The target is a bacterial protein containing a pyridoxamine 5'-phosphate oxidase N-terminal domain.

Target sequence: MISPEHQLLFKAILHNQKVAALATLHESEPFVSMTPFAVVPGGHGLVIHVSSLATHTKDMLLNASVGMMVMAPEGSAGTVLALPRVSIQGRAHQCRRESAGYEAVRQAYLDKFPESLELFGFGDFSLFTITPESVRFVAGFGRAMSITPAEFASILAG

Its binding site combines exposed hydrophobic side chains with nearby acidic ones. The binder is a helical miniprotein of 66 residues.

Starting sequence: QELSEEQKKALKKIAKKHGGYAGYVILNLDIKDEKFLIELMDVIKKGPLSDKKKNSIIKDIKEVLK

Co-folded model of the target and the binder:
């Protein structure tokens, strides 16, 4: 059971931080990039808005296996190893405009990044949802824990 | 087909000049070759910018490809 204090920190990291490290498989090797992200409606995953011209987008279309890491701001902890962070292993799926739920996911992204509205007009940009399969949360030094996908959704929905 | 350093420098000027979508793609994506620029022009042609903006951006990118 994750303490209320740790649940609040987990929520704060994923709702307030704007960017994640994104890991994709590029020709069977790791590729790491940065992407803005938001929490999907209902809290069951994350959403990113990426161009088909980008390497990470091409990678995700060929192999849906991804990693994501979001950390608290540098300097927010006494030592660097205490820095709170969330590491996610999961799968990326394109959220097509025709999909049920597309508009809700689009709106969640735009609520966090209203300046991104213009990009939705370009044919190379699309939304991808990241569905967690394995989540590690470090809340502080010696405070590492696993978060199930059900717990991920429960915490972020509440 | 790999871009020269002169071509990369010209693309940075194009990004600063136009901003917006074109600026974002040029500055933030790893543009390695001329094929990428051809794809970018196609996206811009089909996109929502005014014809004046489309033509200006495409003209500048074509100069890089010469």
């Amino acid at each position: 059971m994750i303490s209320p204090e740790h649940q609040l920190l987990f929520k704060a990291i994923l709702h307030n931080q704007k960017v994640a490290a994104l890991a994709t498989l590029h020709e069977s090797e790791p590729f790491v990039s940065m992407t803005p992200f938001a929490v999907v409606p209902g809290g069951h995953g994350l959403v990113i808005h990426v161009s088909s011209l980008a390497t990470h987008t091409k990678d995700m279309l060929l192999n849906a296996s991804v990693g994501m890491m979001v950390m608290a701001p540098e300097g927010s902890a006494g030592t660097v190893l205490a820095l709170p962070r969330v590491s996610i292993q999961g799968r990326a799926h394109q959220c097509r405009r025709e999909s049920a739920g597309y508009e809700a996911v689009r709106q969640a992204y735009l609520d966090k990044f209203p300046e991104s509205l213009e990009l939705f007009g370009f044919g190379d940009f699309s939304l991808f949802t990241i569905t967690p399969e394995s989540v590690r949360f470090v809340a502080g030094f010696g405070r590492a824990m696993s978060i199930t996908p059900a717990e991920f959704a429960s915490i972020l929905a509440g | 087909q790999e871009l020269s350093e002169e071509q990369k420098k010209a693309l940075k000027k194009i990004a600063k000049k136009h901003g917006g979508y074109a600026g974002y793609v040029i500055l933030n994506l790893d543009i390695k070759d001329e094929k990428f620029l051809i794809e970018l022009m196609d996206v811009i042609k089909k996109g929502p910018l005014s014809d004046k903006k489309k033509n200006s951006i495409i003209k500048d990118i074509k100069e890089v490809l010469k």

None of these binders has been made or tested, so all structures and binding outcomes are computed predictions.

At the start, binder Y21 lies against target F122, D124 and F125 and hydrogen-bonds to D124. Binder Y24 meets target F125, and binder V43 meets target D124. Binder L29, F36 and E39 gather around target L53, while binder P48 and L49 cover target F122. Each candidate mutates the baseline, meaning the best binder so far.

## Candidate 1

Problem: Does predicted binding go up, go down or stay flat with Y21F/V43E/K53E?

Solution: Down. The model cannot place this binder reliably. Y21F removes the hydroxyl suited to bonding with target D124, and V43E puts a negative charge near that same acid. Binder K53 has no stable contact to lose. The three effects cannot be separated here.

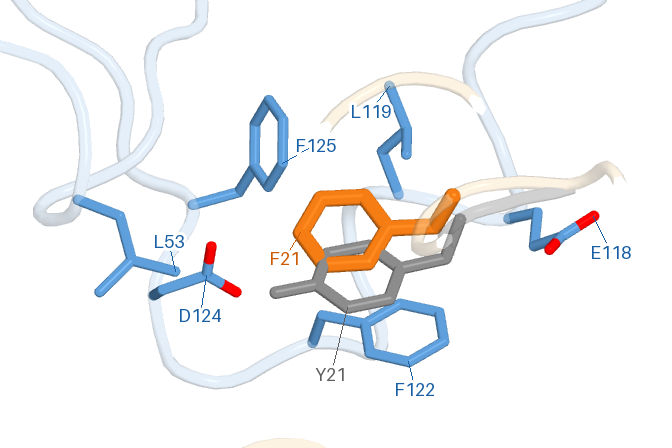
Y21F is overlaid on the baseline pose near target F122, D124 and F125, with the old side chain gray, the new one orange and target residues blue. These views use one predicted model apiece and draw its polar contacts as dashes; a bond that most other predictions lack is treated as absent in the text.

## Candidate 2

Problem: Label Y21H/E39F/L40V as a predicted gain, loss or neutral change for binding.

Solution: Loss. Again, no dependable binding arrangement emerges. Histidine is shorter than tyrosine and may fit poorly among target F122, D124 and F125. The other mutations alter the surface facing target L53 and could also contribute.

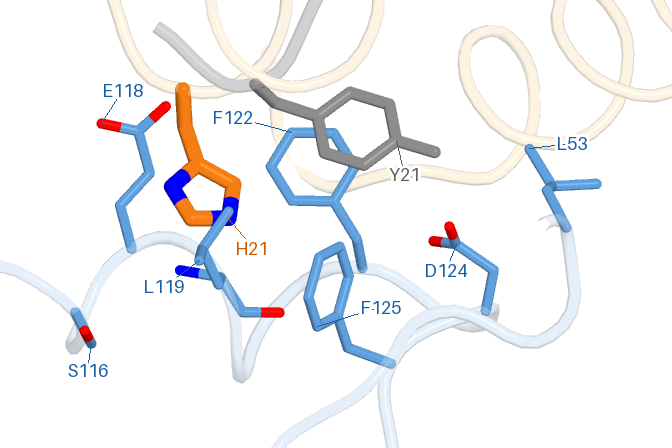
Y21H is overlaid on the baseline pose near target F122, D124 and F125.

## Candidate 3

Problem: Does Y21F alone make a better or a worse predicted binder?

Solution: A worse binder, with an uncertain placement. Phenylalanine keeps the ring and lacks only the hydroxyl, which suggests that the hydrogen bond to target D124 helps anchor the interface.

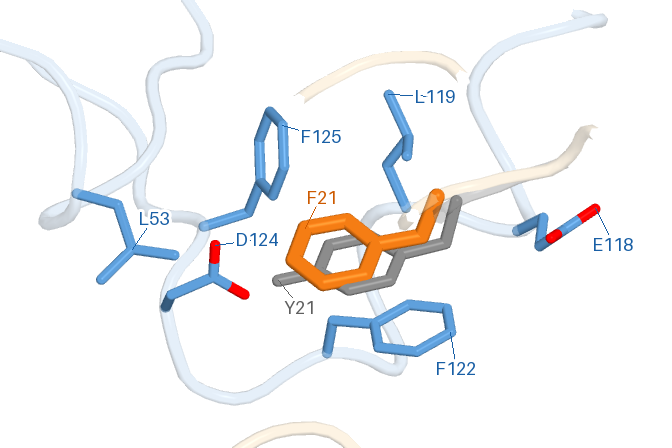
Y21F is overlaid on the baseline pose beside target F122, D124 and F125.

## Candidate 4

Problem: Is Y21D a predicted improvement over the baseline?

Solution: No, it is a step backward, and the model finds no convincing fit. Aspartate gives up the ring that meets target F122 and F125, and its charge probably repels target D124. The starting design remains the baseline.

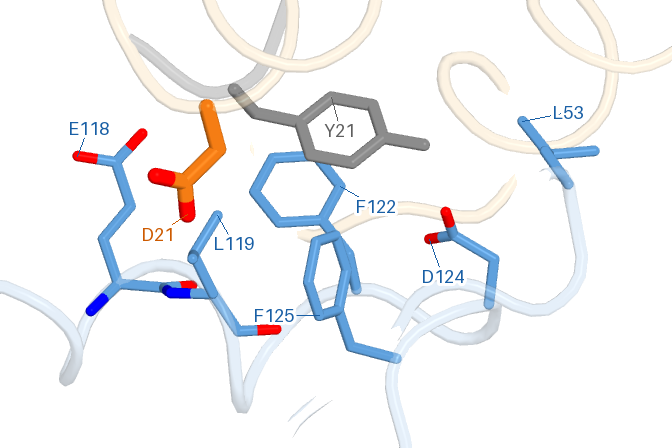
Y21D is overlaid on the baseline pose near target F122, D124 and F125.

## Candidate 5

Problem: Would you expect L29D to help the binder engage the target?

Solution: Yes, it is predicted to help greatly. In a binder loop, L29 rests on target L53 and A54. The aspartate instead meets target S33 and hydrogen-bonds to the backbone of target M34, which a leucine side chain cannot do.

Other contacts appear too: binder Y24 reaches target L119, binder V25 meets target F125, and binder D30 bonds to the backbone of target T55. The benefit may come from this wider resettling. L29D joins the baseline.

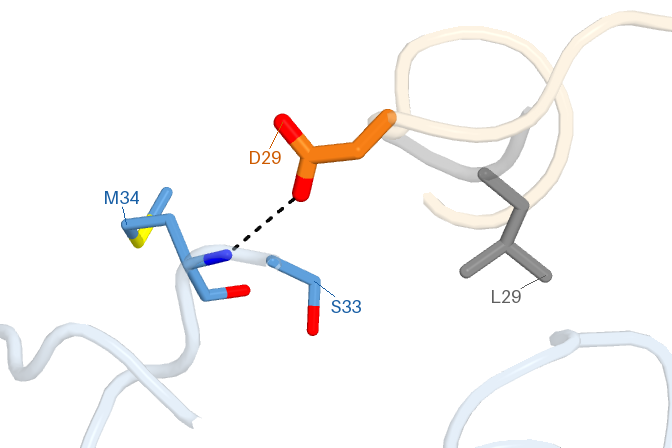
L29D is shown near target S33 and M34, with the old binder overlaid on the new pose.

## Candidate 6

Problem: Up, down or flat: how does V25I affect predicted binding?

Solution: Down. Both side chains, on the binder's second helix, touch target F125. However, binder D29 loses its contacts with target S33 and M34, and binder V43 leaves target L53. The extra carbon may nudge the helix out of a close fit.

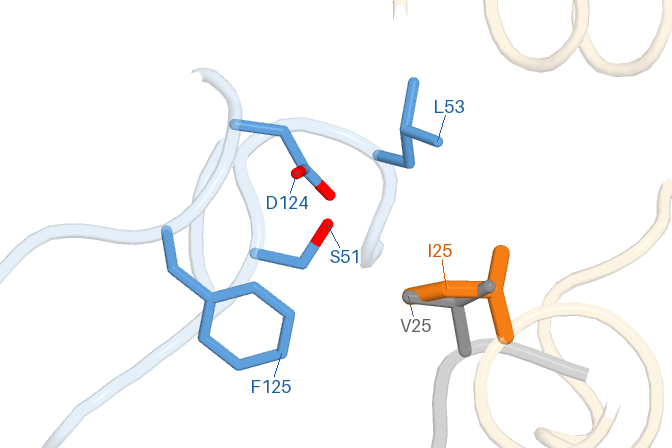
V25I is shown with target S51, L53, D124 and F125.

## Candidate 7

Problem: Is H18Y/N28M a gain, a loss or neutral for modelled binding?

Solution: A gain. Binder loop residue N28 only grazes target A54, whereas methionine lies across target S51, L53 and A54. A flexible, nonpolar chain plausibly suits this patch. Binder position 18 makes no steady contact before or after, though an indirect contribution remains possible.

Binder Y24, D30 and V43 gain contacts with target F125, A54 and F122, respectively. Meanwhile, binder V43 leaves target L53, and binder D29 releases target S33 and M34, so those contacts appear dispensable. Both mutations are carried forward.

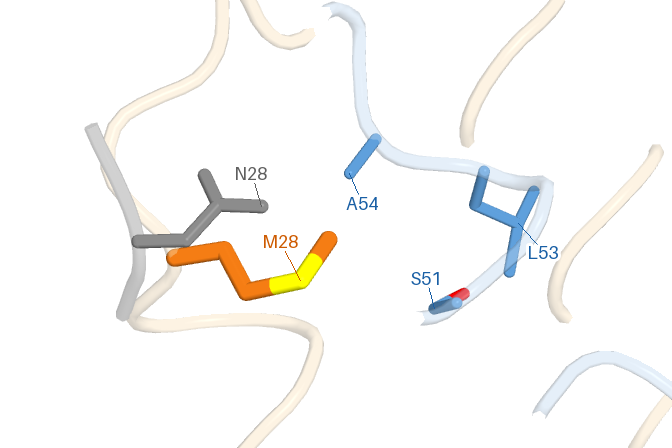
N28M is shown with target S51, L53 and A54.

## Candidate 8

Problem: Can you judge whether K12I/A22L/V43I yields a better or a worse binder in the model?

Solution: A better binder. On the binder's third helix, V43 touches target F122 and D124, while its replacement touches target L53 and D124. Binder V25 also reaches target L53, so fuller burial of that leucine is a possible explanation. Binder positions 12 and 22 have no persistent target contact in either form, and no single mutation can take the credit. All three enter the baseline.

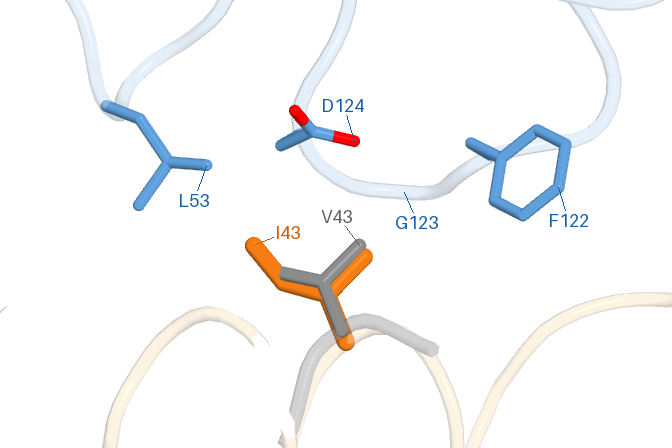
V43I is shown with target L53, F122 and D124.

## Candidate 9

Problem: Does Y21F improve on this baseline's predicted binding?

Solution: No, it is a large step backward. Binder Y21 now nestles against target L119, F122, D124 and F125, bonding to target D124 and, through a backbone hydrogen bond, to target E118. Without the hydroxyl, the binder's placement becomes unreliable despite the gains elsewhere.

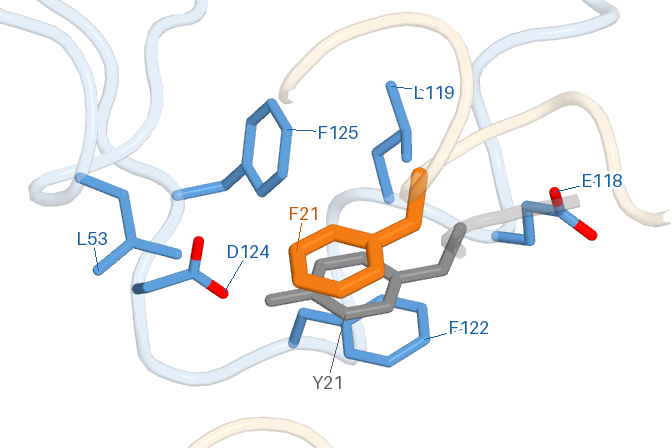
Y21F is shown with target E118, L119, F122, D124 and F125.

## Candidate 10

Problem: Would you expect V25I to help the current baseline engage the target?

Solution: No, it is predicted to hinder engagement. Isoleucine touches target L53 and F125 just as valine does, and binder E39 even gains a contact with target L53. The contacts do not explain the decline.

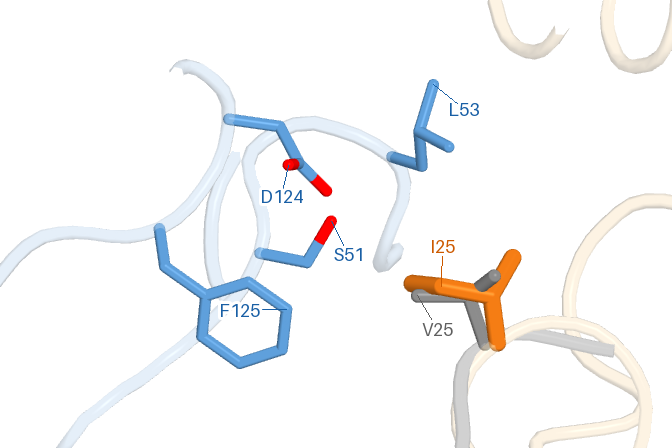
V25I is shown beside target L53 and F125.

## Candidate 11

Problem: With Y21N, is computed binding up, down or flat?

Solution: Sharply down, with no trustworthy bound position. Asparagine can form hydrogen bonds, but it probably lacks the reach and surface to bond with target D124 while covering target L119, F122 and F125.

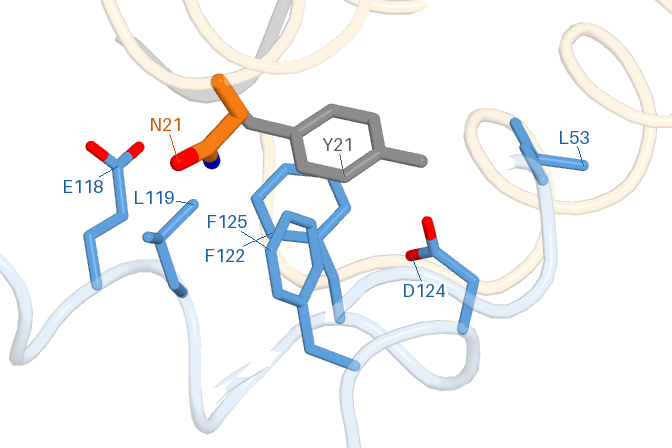
Y21N is shown with target L119, F122, D124 and F125.

## Candidate 12

Problem: Classify Y18H/M28D as gain, loss or neutral for predicted binding.

Solution: A large loss. Binder M28 covers target L53 and A54, while aspartate makes no lasting contact, consistent with that patch preferring a nonpolar partner. Binder Y21 also loses its backbone bond with target E118, and binder Y24 leaves target F125. Binder position 18 still has no steady contact, but its reversion could share the blame.

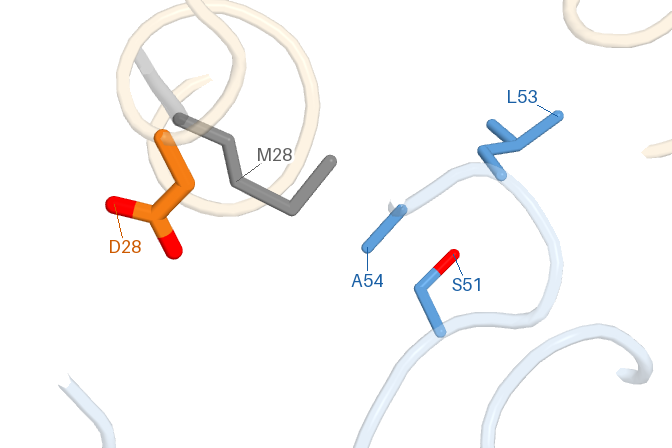
M28D is shown with target S51, L53 and A54.

## Candidate 13

Problem: Is the binder predicted to be better or worse with G20H?

Solution: Far worse. Binder G20, in the loop just before Y21, only brushes target E118. Histidine rests against it, and binder E39 gains a contact with target L53, so lost contacts are not the explanation. Glycine may allow a backbone turn that histidine strains.

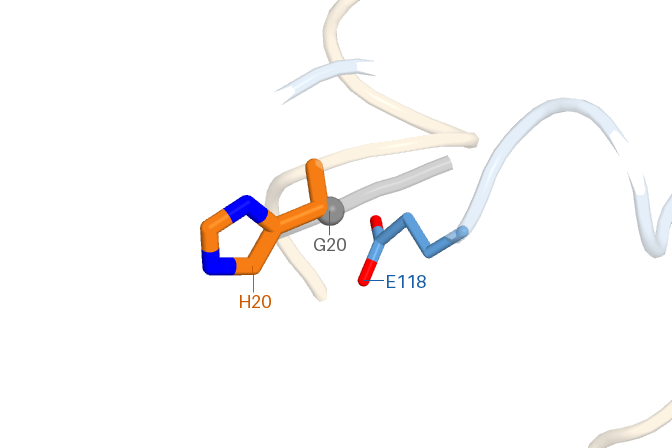
G20H is shown with target E118.

## Candidate 14

Problem: Is Y21L an improvement in modelled binding over the baseline?

Solution: No, it is a major setback, and the model cannot settle on a placement. Leucine is hydrophobic, like target L119, F122 and F125, but offers neither a flat ring nor a donor for target D124. Hydrophobicity alone seems insufficient here.

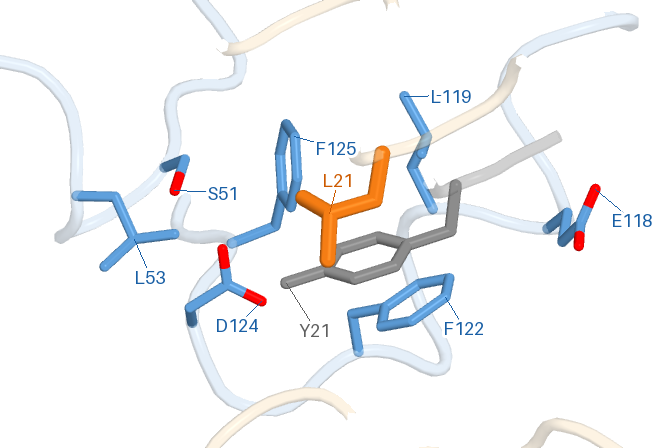
Y21L is shown with target L119, F122, D124 and F125.

## Candidate 15

Problem: Should I44W/L49W be expected to help engagement with the target?

Solution: No, it is predicted to hinder it severely, leaving the bound arrangement uncertain. In the baseline, binder I44 on the third helix skims target F122, and L49 in the following binder loop sits against it. Two bulky tryptophans may crowd that spot or disturb the binder's fold.

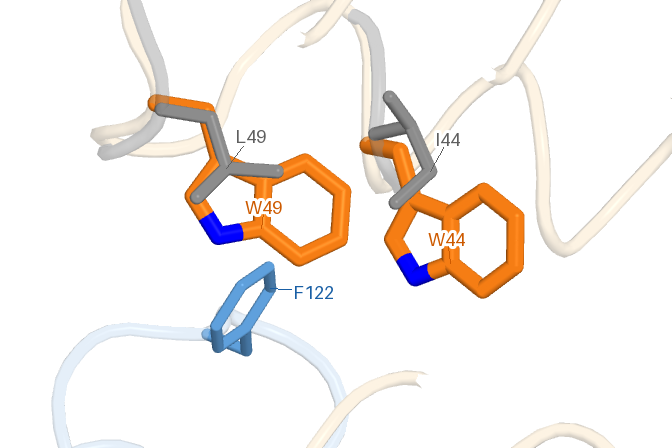
I44W/L49W is overlaid on the baseline pose near target F122.

## Candidate 16

Problem: Does I43R send predicted binding up, send it down or leave it flat?

Solution: Far down. Arginine keeps isoleucine's contacts with target L53 and D124, and binder L40 gains one with target L53, so the contacts offer no clear cause. No salt bridge to target D124 appears, and partly burying an unpaired charge may be costly.

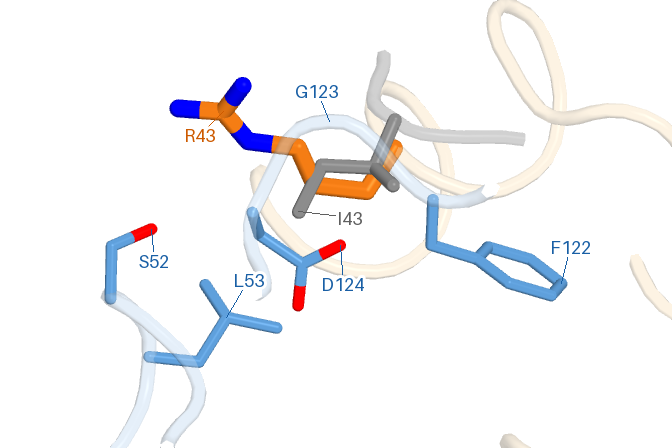
I43R is shown with target L53, F122 and D124.

## Candidate 17

Problem: Label the computed binding effect of Y21E/F36L/L40A as gain, loss or neutral.

Solution: A large loss, with no reliable fit. Y21E replaces the aromatic ring with an acid near target E118 and D124, where repulsion is likely. F36L and L40A shrink third-helix side chains facing target L53 and may add to the damage.

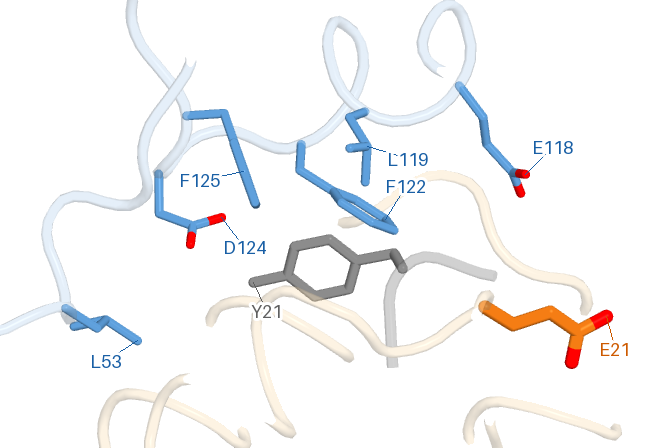
Y21E is shown with target E118, F122, D124 and F125.

## Candidate 18

Problem: Can you assess whether Y21K/Y24I/L49W makes a better or a worse predicted binder?

Solution: A far worse binder. Binder K21 touches target L119, F122 and F125 and forms a salt bridge with target D124, but the backbone bond with target E118 disappears. Binder I24 keeps target L119 and loses F125, while binder W49 still meets target F122.

Elsewhere, binder V25 leaves target F125 and binder P48 leaves target G121. New contacts, including a salt bridge from binder E39 to target K58, do not compensate. Poorer packing around target F125 is a plausible cause, although the mutations are not tested separately.

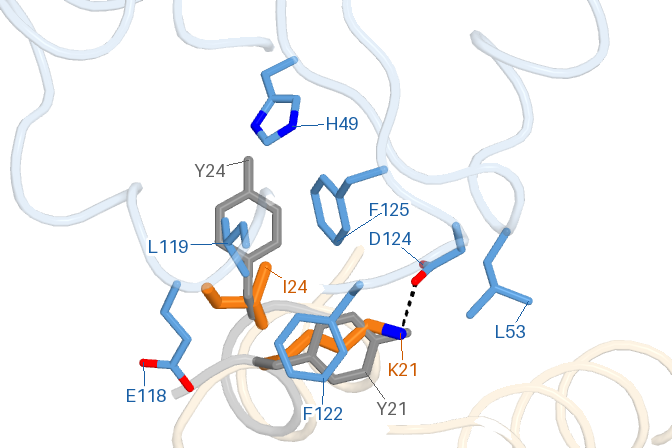
Y21K/Y24I is shown with target E118, L119, F122, D124 and F125.

## What the predictions favor

The best design is candidate 8, which carries K12I/H18Y/A22L/N28M/L29D/V43I. Its predicted binding is far better than the starting design's, and its interface is modelled with confidence.

Final sequence: QELSEEQKKALIKIAKKYGGYLGYVILMDDIKDEKFLIELMDIIKKGPLSDKKKNSIIKDIKEVLK

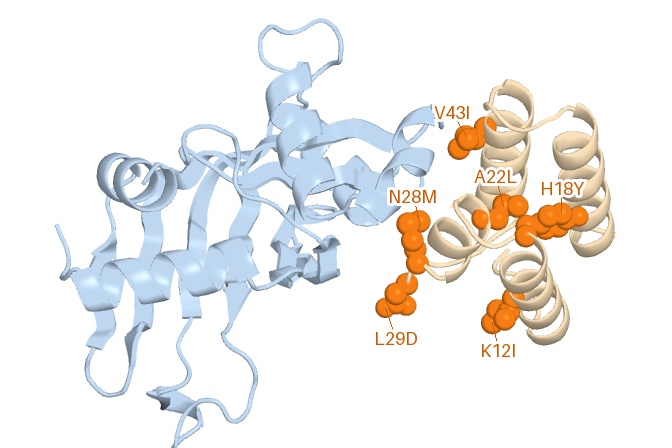
The final complex shows the target in pale blue and the binder in pale orange, with side chains that differ from the start as orange spheres.

Above all, the predictions favor tyrosine at binder position 21, supplying a ring for target L119, F122 and F125 and a hydroxyl for target D124. Every candidate that replaces it fares worse. Nearby, they favor glycine at binder position 20 and valine over isoleucine at 25, with aromatic Y24 covering target L119 and F125.

Around target L53, the favored design places nonpolar side chains: binder V25, M28, F36 and I43. Binder P48 and L49 cover target F122, and binder D30 hydrogen-bonds to target T55. Aspartate is favored over leucine at binder position 29, perhaps for its effect on the loop, since its own target contacts do not persist.

The predictions argue against charge at binder position 43 and, less directly, against an acid at 28 or paired tryptophans at 44 and 49. They favor preserving the tyrosine anchor and its close nonpolar surroundings over adding bulk or charge for extra contacts.